# Editing a minibinder against peptide-methionine (R)-S-oxide reductase

The target, a eukaryotic peptide-methionine (R)-S-oxide reductase: MAQSEEEWRTVLSPEQFRVLREKGTEPPFTGEYDKHYEPGVYCCAGCNAPLYKSDTKFKSGCGWPAFFDAIPGAIERHEDHSFGRTRTEIVCKACGGHLGHVFKGEGFPNPTDERHCVNSISLKFNEGDNKL

The starting design, an 81-residue minibinder: GREERREEVAKLLEEFRKLLKNPNAKKYEILIKASSAYLAAKYYGLPKAQGFKSDEEFEAYLVKQAGKKVDPELLREQFYQ

The predicted pose of the binder on its target:
């Protein structure tokens, strides 16, 4: 695993670096995994840590991949309170790579009432069964 | 291309307006359609093609229309991704 931003820049594509390391956001409706619903595990594109199982992915229509729950211990949440707004960033716990944001209380019919809105470019899909 | 994106934004906005008239529409459906329409239009420079003078005018329209049925703070959070 890369240990410095210079090392990350050498192993990540420019767009991966912009999103994972510089906290950028990919354009909506363009990501590889936006309309992707295959059995398997979505891992961190930077460090390959498993992050989301395919059975937690759902169709939100928001233009980015959406999951209602992460693999236990896989992500960290960083709350940000600015100008009367609450935003919660989610990052890969293993490498600190920026994943996106989590939204709560939207009323989706899922077990958590959460939507982890994740950049496709932060993810690498590994096809396979969905075993824990 | 760019023409497909313009058509996609128009479709999202039409679907949003239909949801507002549907008494069975769920809060999350309205929230997501509004944010998807805003984000798609903003990233592709298209609020003017939908009759709005600016991104800010388009945002205000969406918030005004959806804010009767969804929390406007939740909606605005998604505009600043």
């Amino acid at each position: 695993m890369a240990q410095s931003e210079e090392e990350w820049r050498t192993v990540l594509s420019p767009e991966q670096f912009r999103v994972l390391r510089e906290k950028g956001t990919e354009p909506p409706f363009t990501g590889e995994y936006d309309k992707h619903y295959e059995p398997g595990v979505y891992c961190c594109a930077g460090c390959n840590a498993p992050l989301y199982k395919s059975d937690t992915k759902f169709k939100s229509g928001c233009g980015w991949p959406a999951f209602f729950d992460a693999i236990p211990g896989a992500i960290e949440r960083h709350e940000d309170h600015s100008f009367g707004r609450t935003r919660t960033e989610i990052v890969c716990k293993a490498c600190g790579g920026h994943l996106g944001h989590v939204f709560k209380g939207e009323g989706f019919p899922n077990p958590t009432d959460e939507r982890h809105c994740v950049n496709s470019i932060s993810l690498k899909f590994n096809e396979g069964d969905n075993k824990l | 291309g760019r023409e497909e994106r313009r058509e996609e934004v128009a479709k999202l906005l039409e679907e949003f307006r239909k949801l507002l008239k549907n008494p069975n529409a769920k809060k999350y459906e309205i929230l997501i359609k509004a944010s998807s329409a805003y984000l798609a239009a903003k990233y592709y420079g298209l609020p003017k093609a939908q009759g709005f003078k600016s991104d800010e005018e388009f945002e205000a329209y969406l918030v005004k229309q959806a804010g009767k049925k969804v929390d406007p703070e939740l909606l605005r959070e998604q505009f600043y991704q």

The site consisted mostly of target loops. In the starting model, the binder's helix 2 lay across the target's Pro27 to Phe29, Gly61 to Trp64 and Gly105 to Pro109. The binder's helix 5 and tail reached the target's Arg85, Arg87, Phe103 and Arg115.

All structures and binding effects described here were computed, not measured. Each step edited the running best, and its edits were carried forward only if the prediction improved.

## Step 1: L31I, S36I and E73M

Together, L31I, S36I and E73M were expected to reduce affinity and were discarded. The binder's Leu31 had rested against target Glu106, Ser36 had hydrogen-bonded to the backbone of target Gly61, and Glu73 had grazed target Arg85. The variant could not be placed reliably. Branched isoleucine may have been too bulky for position 36, though no edit was isolated.

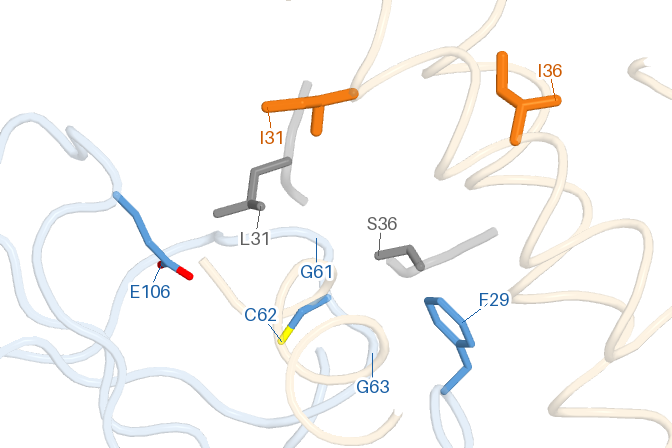
S36I and L31I laid onto the earlier pose near target Phe29, Gly61 and Glu106, with old side chains gray, new ones orange and target residues blue. Throughout, dashed lines are the polar contacts of just the one model drawn; the text goes by what most predictions agree on, which may be fewer bonds.

## Step 2: I32D and L39D

I32D with L39D was predicted to destabilize the complex. The binder's Ile32 had nestled among target Gly61, Cys62, Phe108 and Arg115, and Leu39 had leaned on target Trp64. No dependable pose emerged. Burying a carboxylate costs it its water, a plausible penalty at either position.

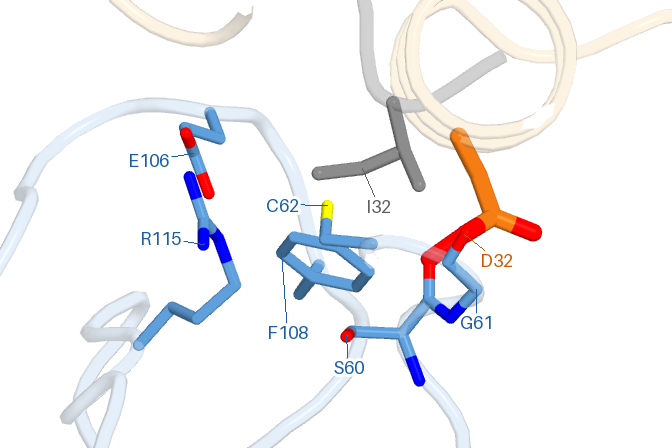
I32D beside target Cys62, Phe108 and Arg115.

## Step 3: L31Q and Y43F

Predicted affinity hardly moved with L31Q and Y43F. These helix 2 edits put an amide beside target Glu106 and removed the hydroxyl from the ring lying on target Pro27 and Pro28. The pose was uncertain, so the new contacts were unknown.

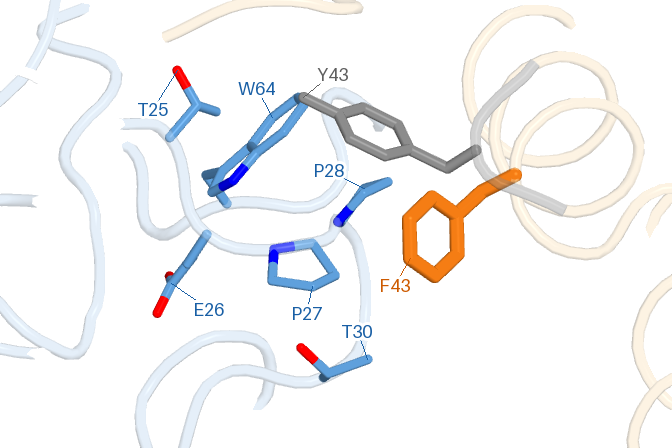
Y43F beside target Pro27 and Pro28.

## Step 4: L74V and Y80R

L74V and Y80R left the modelled stability much as it was. The binder's Leu74 had only brushed target Lys104 and Gly105, while Tyr80 had lain against target Arg85 and bonded through its backbone to target Arg87. Arginine could in principle keep that backbone bond, but the model was too uncertain to tell.

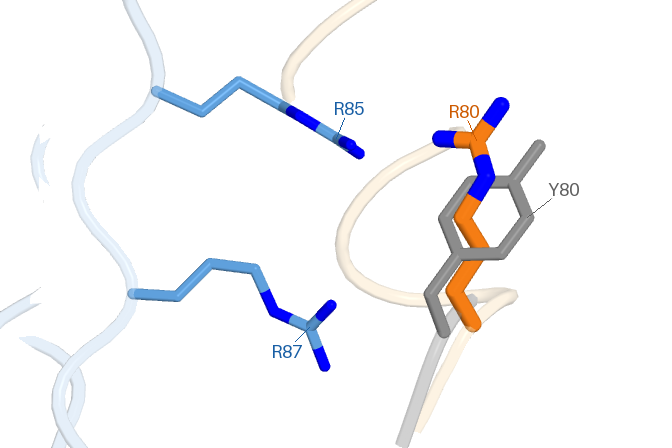
Y80R beside target Arg85 and Arg87.

## Step 5: Y28I, A40I and Y44P

The combination of Y28I, A40I and Y44P was expected to reduce affinity. The binder's Tyr28 had covered target Glu106 to Pro109, Ala40 had skimmed target Pro28 and Phe29, and Tyr44 had bonded to the backbone of that Pro28. No trustworthy pose was found. Losing a broad ring or putting proline into helix 2 could each have been responsible.

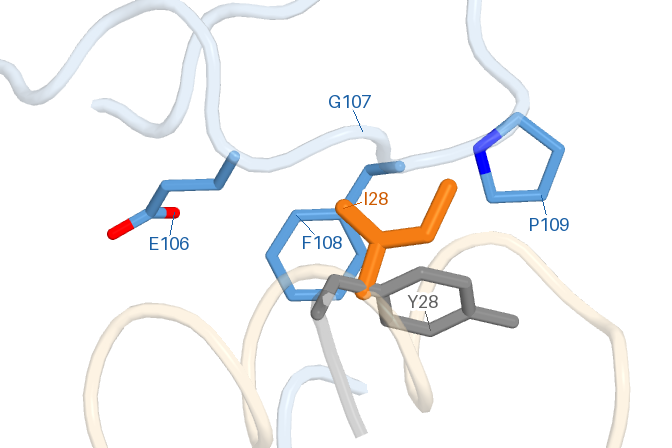
Y28I laid onto the earlier pose beside target Glu106 to Pro109.

## Step 6: L74K

L74K was predicted to have little effect on affinity. Its pose was unresolved, but the original helix 5 leucine had scarcely reached target Lys104 and Gly105, so there was probably little to lose.

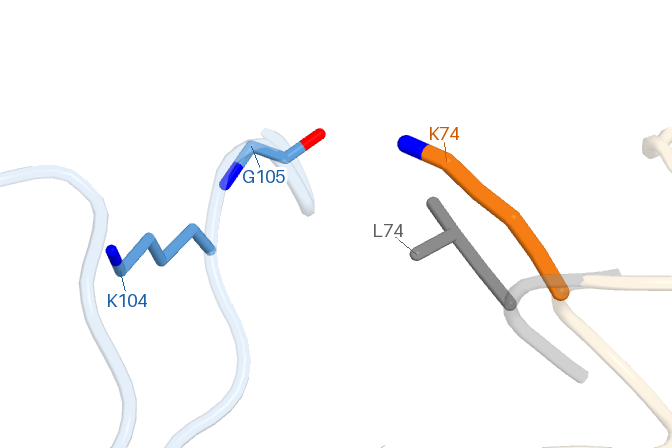
L74K near target Lys104 and Gly105.

## Step 7: L31H

With L31H, expected affinity stayed about level, and the starting design remained the running best. The geometry was again unclear. Like glutamine, histidine was tolerated, suggesting that the binder did not need a hydrophobic group against target Glu106.

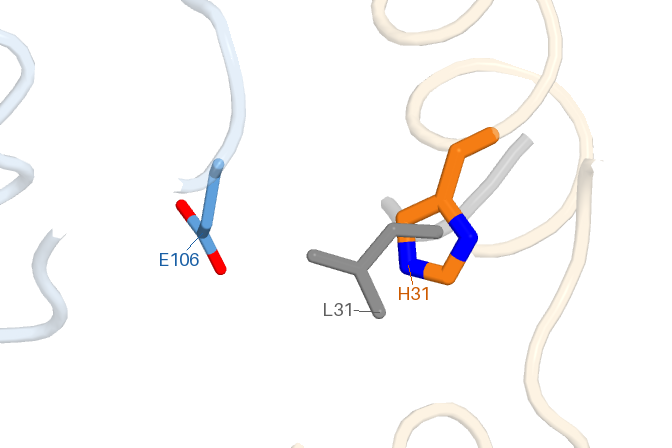
L31H beside target Glu106.

## Step 8: I32M and E77Q

I32M and E77Q were predicted to stabilize the complex and became part of the running best. The binder's Met32 kept target Phe108 and Arg115 as neighbors, exchanging Gly61 and Cys62 for Ser60. Gln77 traded packing on target Phe103 for a hydrogen bond to the backbone of target Thr86.

Flexible methionine may have fitted the hollow better, and an amide can donate a bond that a carboxylate cannot. Either could explain the gain, which came although the binder's Lys27 and Tyr28 lost contact with target Glu106.

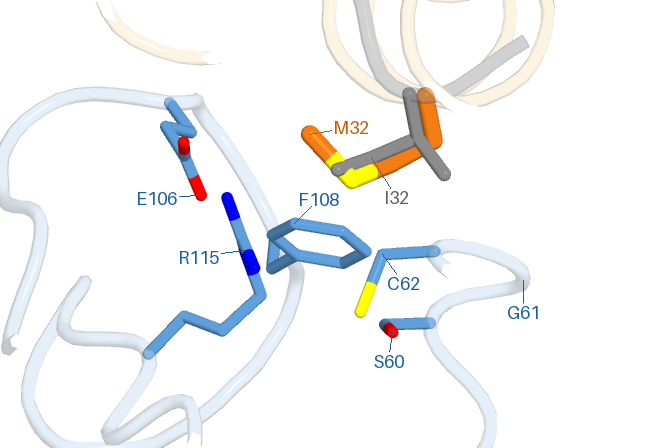
I32M among target Ser60, Phe108 and Arg115.

## Step 9: Q77L and Q78W

Q77L with Q78W was expected to reduce affinity sharply, and both were dropped. The binder's Gln77 had bonded to target Thr86, while Gln78 had touched target Phe103 and hydrogen-bonded to Glu106 and Arg115. The variant had no reliable pose. Leucine's side chain cannot hydrogen-bond, and tryptophan was probably too large to stand in for a bridging amide.

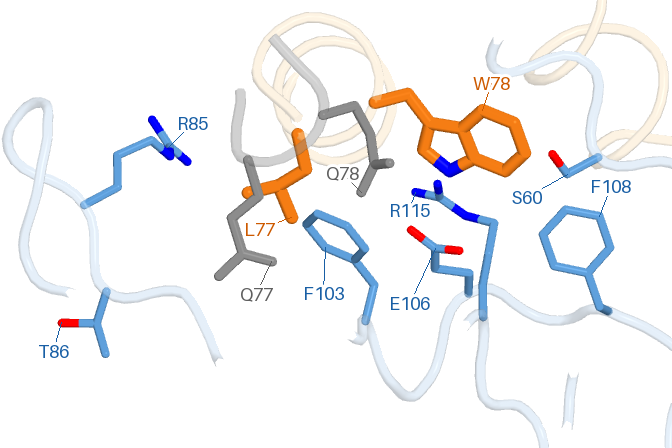
Q78W and Q77L near target Thr86, Phe103, Glu106 and Arg115.

## Step 10: Y28F

Y28F made no appreciable difference to predicted stability and was not kept. The binder's ring still covered target Gly107, Phe108 and Pro109, and the backbone bond to target Glu106 returned, as did packing by binder Lys27. The hydroxyl appeared dispensable.

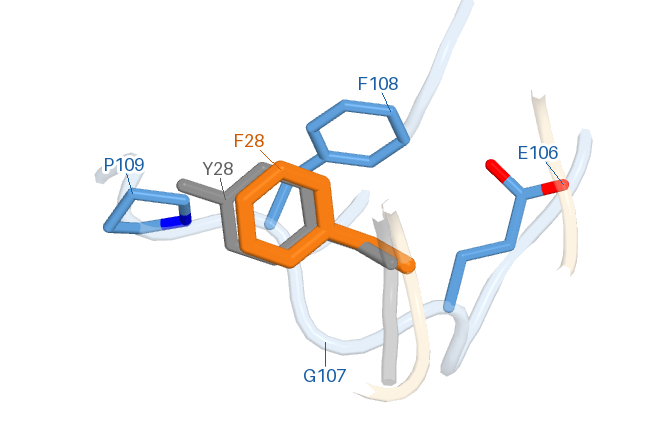
Y28F against target Glu106 to Pro109.

## Step 11: A25S, S36I and Y44F

A25S, S36I and Y44F were predicted to destabilize the complex greatly. The binder's loop residue Ala25 had lacked a steady partner, but Ser36 and Tyr44 had bonded to the backbones of target Gly61 and Pro28. The variant's placement was uncertain. Both hydroxyls were gone, and isoleucine at 36 again raised the possibility of crowding.

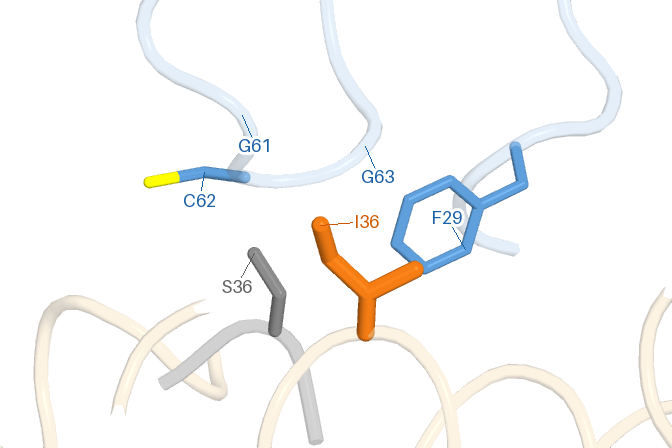
S36I beside target Phe29, Gly61 and Cys62.

## Step 12: L39N

L39N was expected to enhance affinity greatly and was carried forward. The binder's Asn39 lay against target Trp64, as leucine had. Elsewhere, binder Lys27 and Tyr28 regained contact with target Glu106, Tyr80 reached target Thr25, and Tyr44 lost its bond to target Pro28.

A compact, neutral amide may have let the helix seat better, without the charge of the aspartate in step 2. The local contacts alone did not explain so large a gain.

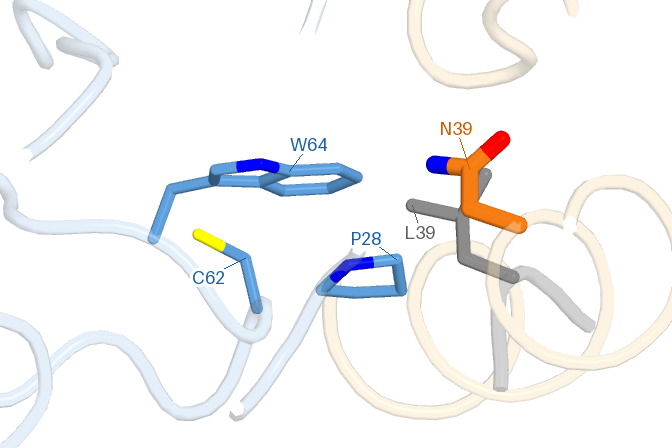
L39N beside target Trp64, with Pro28 and Cys62 nearby.

## Step 13: A40L

A40L was predicted to stabilize the complex further and joined the running best. Where alanine had scarcely reached the target, the binder's Leu40 packed against target Pro28, although Ser36 lost its bond to target Gly61. Leucine probably filled a gap beside the nonpolar proline ring. Isoleucine had been tried here only alongside other edits, so the two could not be compared.

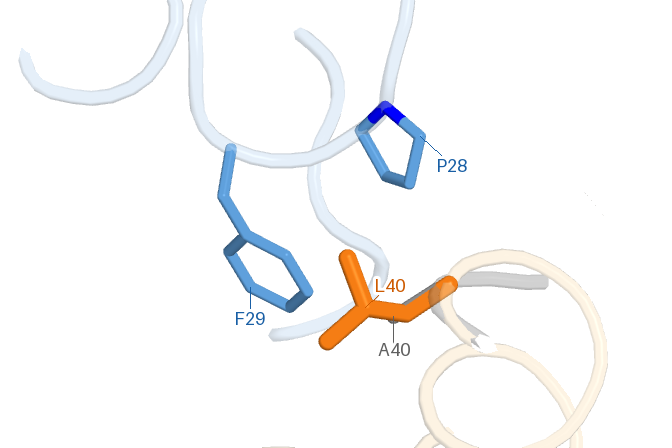
A40L beside target Pro28 and Phe29.

## Step 14: Y28E and Y80F

Expected affinity fell steeply with Y28E and Y80F. The binder's Glu28 touched only target Phe108, losing the rest of that loop, and Lys27 slipped off target Glu106. Phe80 kept target Trp64 but lost Thr25 and His101, including a hydrogen bond to the histidine. Ser36 recovered its bond to target Gly61.

A charge at 28 probably suited the largely nonpolar surface poorly, though the hydroxyl missing from 80 may also have mattered.

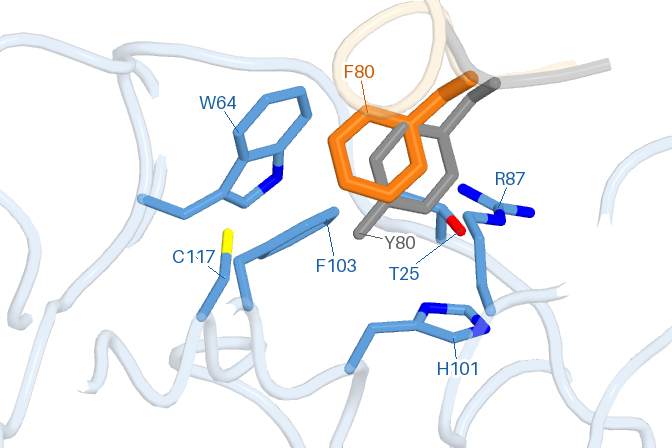
Y80F near target Thr25, Trp64 and His101.

## Step 15: S36N, L74A and F79Y

S36N, L74A and F79Y were predicted to destabilize the complex severely. The binder's Asn36 stayed on target Phe29 and bonded to target Gly61, while Ala74 had no steady contact. Tyr79 kept its backbone bond to target Arg85, and both it and Gln77 gained one to target Arg87.

However, binder Lys27 and Tyr28 lost their hold on target Gly105 and Glu106. The new bonds may have come at the cost of shifting the binder off that loop.

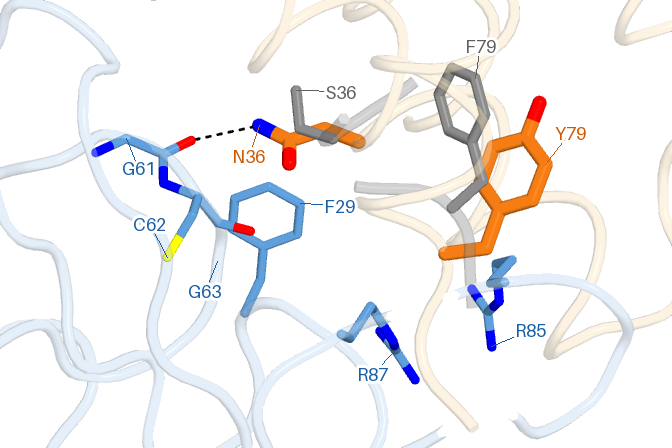
S36N and F79Y near target Phe29, Gly61, Arg85 and Arg87.

## Step 16: L12F, Y38F and Y43H

L12F, Y38F and Y43H were expected to enhance affinity, and all were kept. On the binder's helix 1, Phe12 met target Phe29, which leucine no longer touched steadily. His43 lay on target Pro27 and Pro28 as tyrosine had, and position 38 stayed clear of the target.

Binder Ser36 regained its bond to target Gly61, Gln77 bonded to target Arg87, and the tail's packing shifted, while Gln78 left target Phe103. The new aromatic pairing was a plausible contributor, but it was not tested alone.

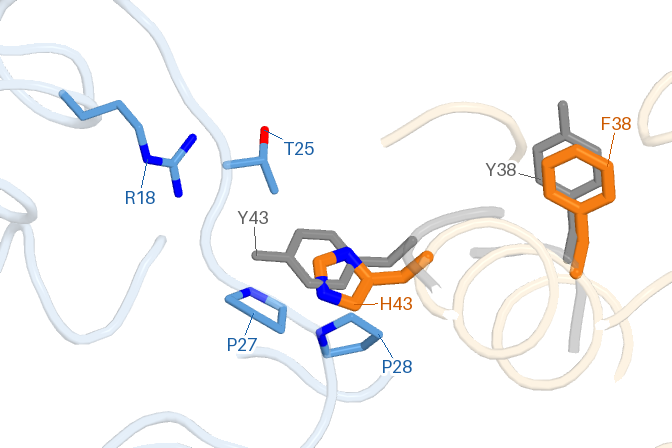
Y43H and Y38F, with target Thr25, Pro27 and Pro28.

## Step 17: E73A and L74K

E73A with L74K left predicted affinity essentially unchanged, so neither was retained. The binder's position 73 had no lasting contact either way. Lys74 bonded to the backbone of target Lys104, and Gln78 returned to target Phe103. A peripheral hydrogen bond competes with water and may add little.

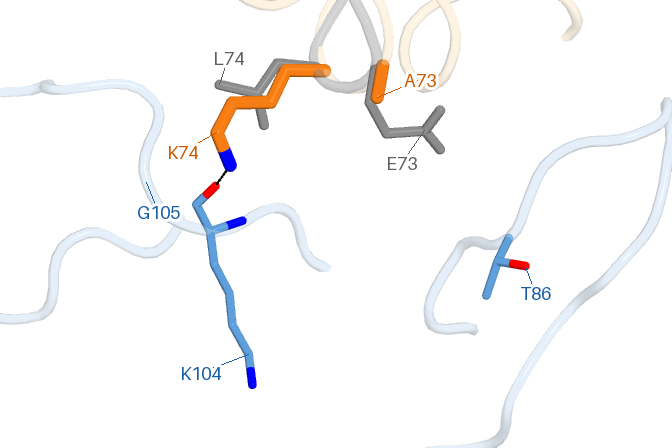
L74K and E73A near target Thr86, Lys104 and Gly105.

## Step 18: L31I and K42Y

L31I and K42Y were predicted to stabilize the complex and entered the running best. The binder's Ile31 stayed against target Glu106, and Tyr42 just reached target Phe83, where lysine had made no steady contact. Packing also appeared between binder Tyr28, Tyr44 and Gln78 and target Glu106, Pro27 and Phe103, respectively.

The benefit may have come from a closer overall fit. L31I had also been part of step 1, so its own contribution remained unclear.

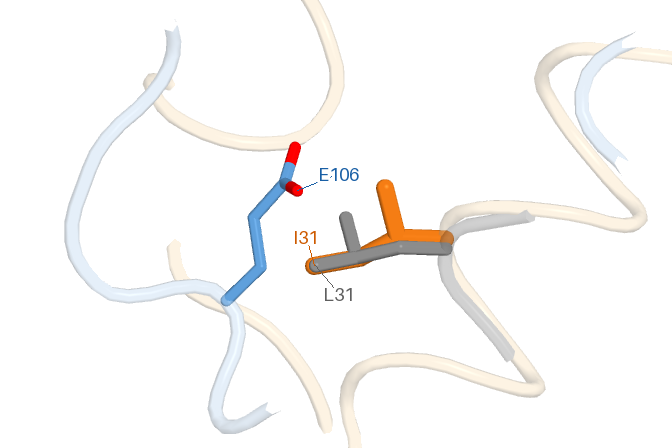
L31I beside target Glu106.

## Step 19: S36A

S36A was expected to leave affinity about the same and was not adopted. The binder's Ala36 still packed on target Phe29 but lost the bond to target Gly61. Since asparagine had made that bond in a much poorer variant, small size seemed more important here than hydrogen bonding.

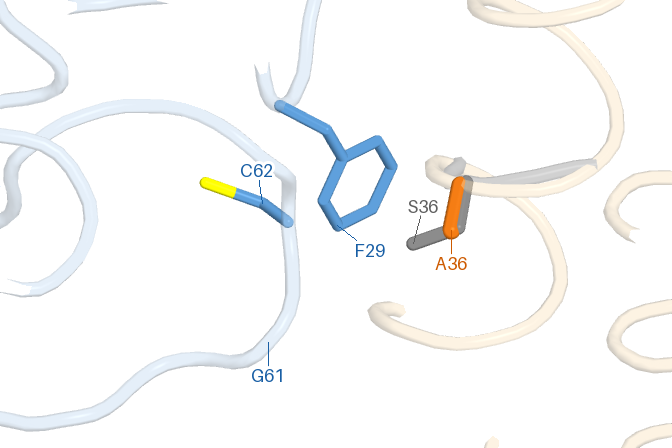
S36A beside target Phe29 and Gly61.

## The final design

The best design overall came from step 18 and carried L12F, L31I, I32M, Y38F, L39N, A40L, K42Y, Y43H and E77Q. It was expected to have far higher affinity than the start, and its interface was modelled with confidence.

Its sequence: GREERREEVAKFLEEFRKLLKNPNAKKYEIIMKASSAFNLAYHYGLPKAQGFKSDEEFEAYLVKQAGKKVDPELLRQQFYQ

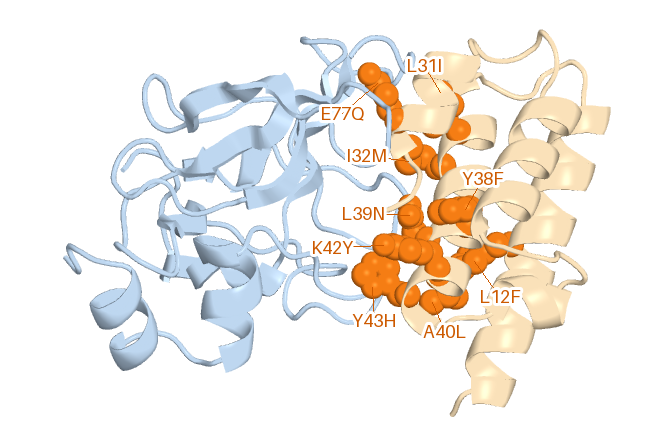
The whole final complex, with the target pale blue, the binder pale orange and side chains that differ from the start as orange spheres.

## What this target wants from a binder

Along the binder's helix 2, the predictions favored an aromatic ring at 28 over target Gly107 to Pro109, methionine at 32 against target Phe108 and Arg115, and serine or alanine at 36 beside target Gly61. The clearest single-edit evidence supported asparagine at 39 against target Trp64 and leucine at 40 against target Pro28. Rings at binder positions 12, 43 and 44 completed the cover of target Pro27 to Phe29.

At the end of helix 5, the predictions favored glutamines at 77 and 78, bonding to the target's Thr86 backbone and to Glu106 and Arg115. Nearby binder backbone bonded to target Arg85 and Arg87, and binder Glu59 formed a salt bridge with that Arg85. Positions 31 and 74 tolerated varied side chains.

The predictions disfavored variants with acids at binder positions 28, 32 or 39, larger residues at 36, proline in helix 2, or hydrophobic replacements for the two glutamines. Each of these was tried only in combination, so the cautions apply less firmly to any one edit.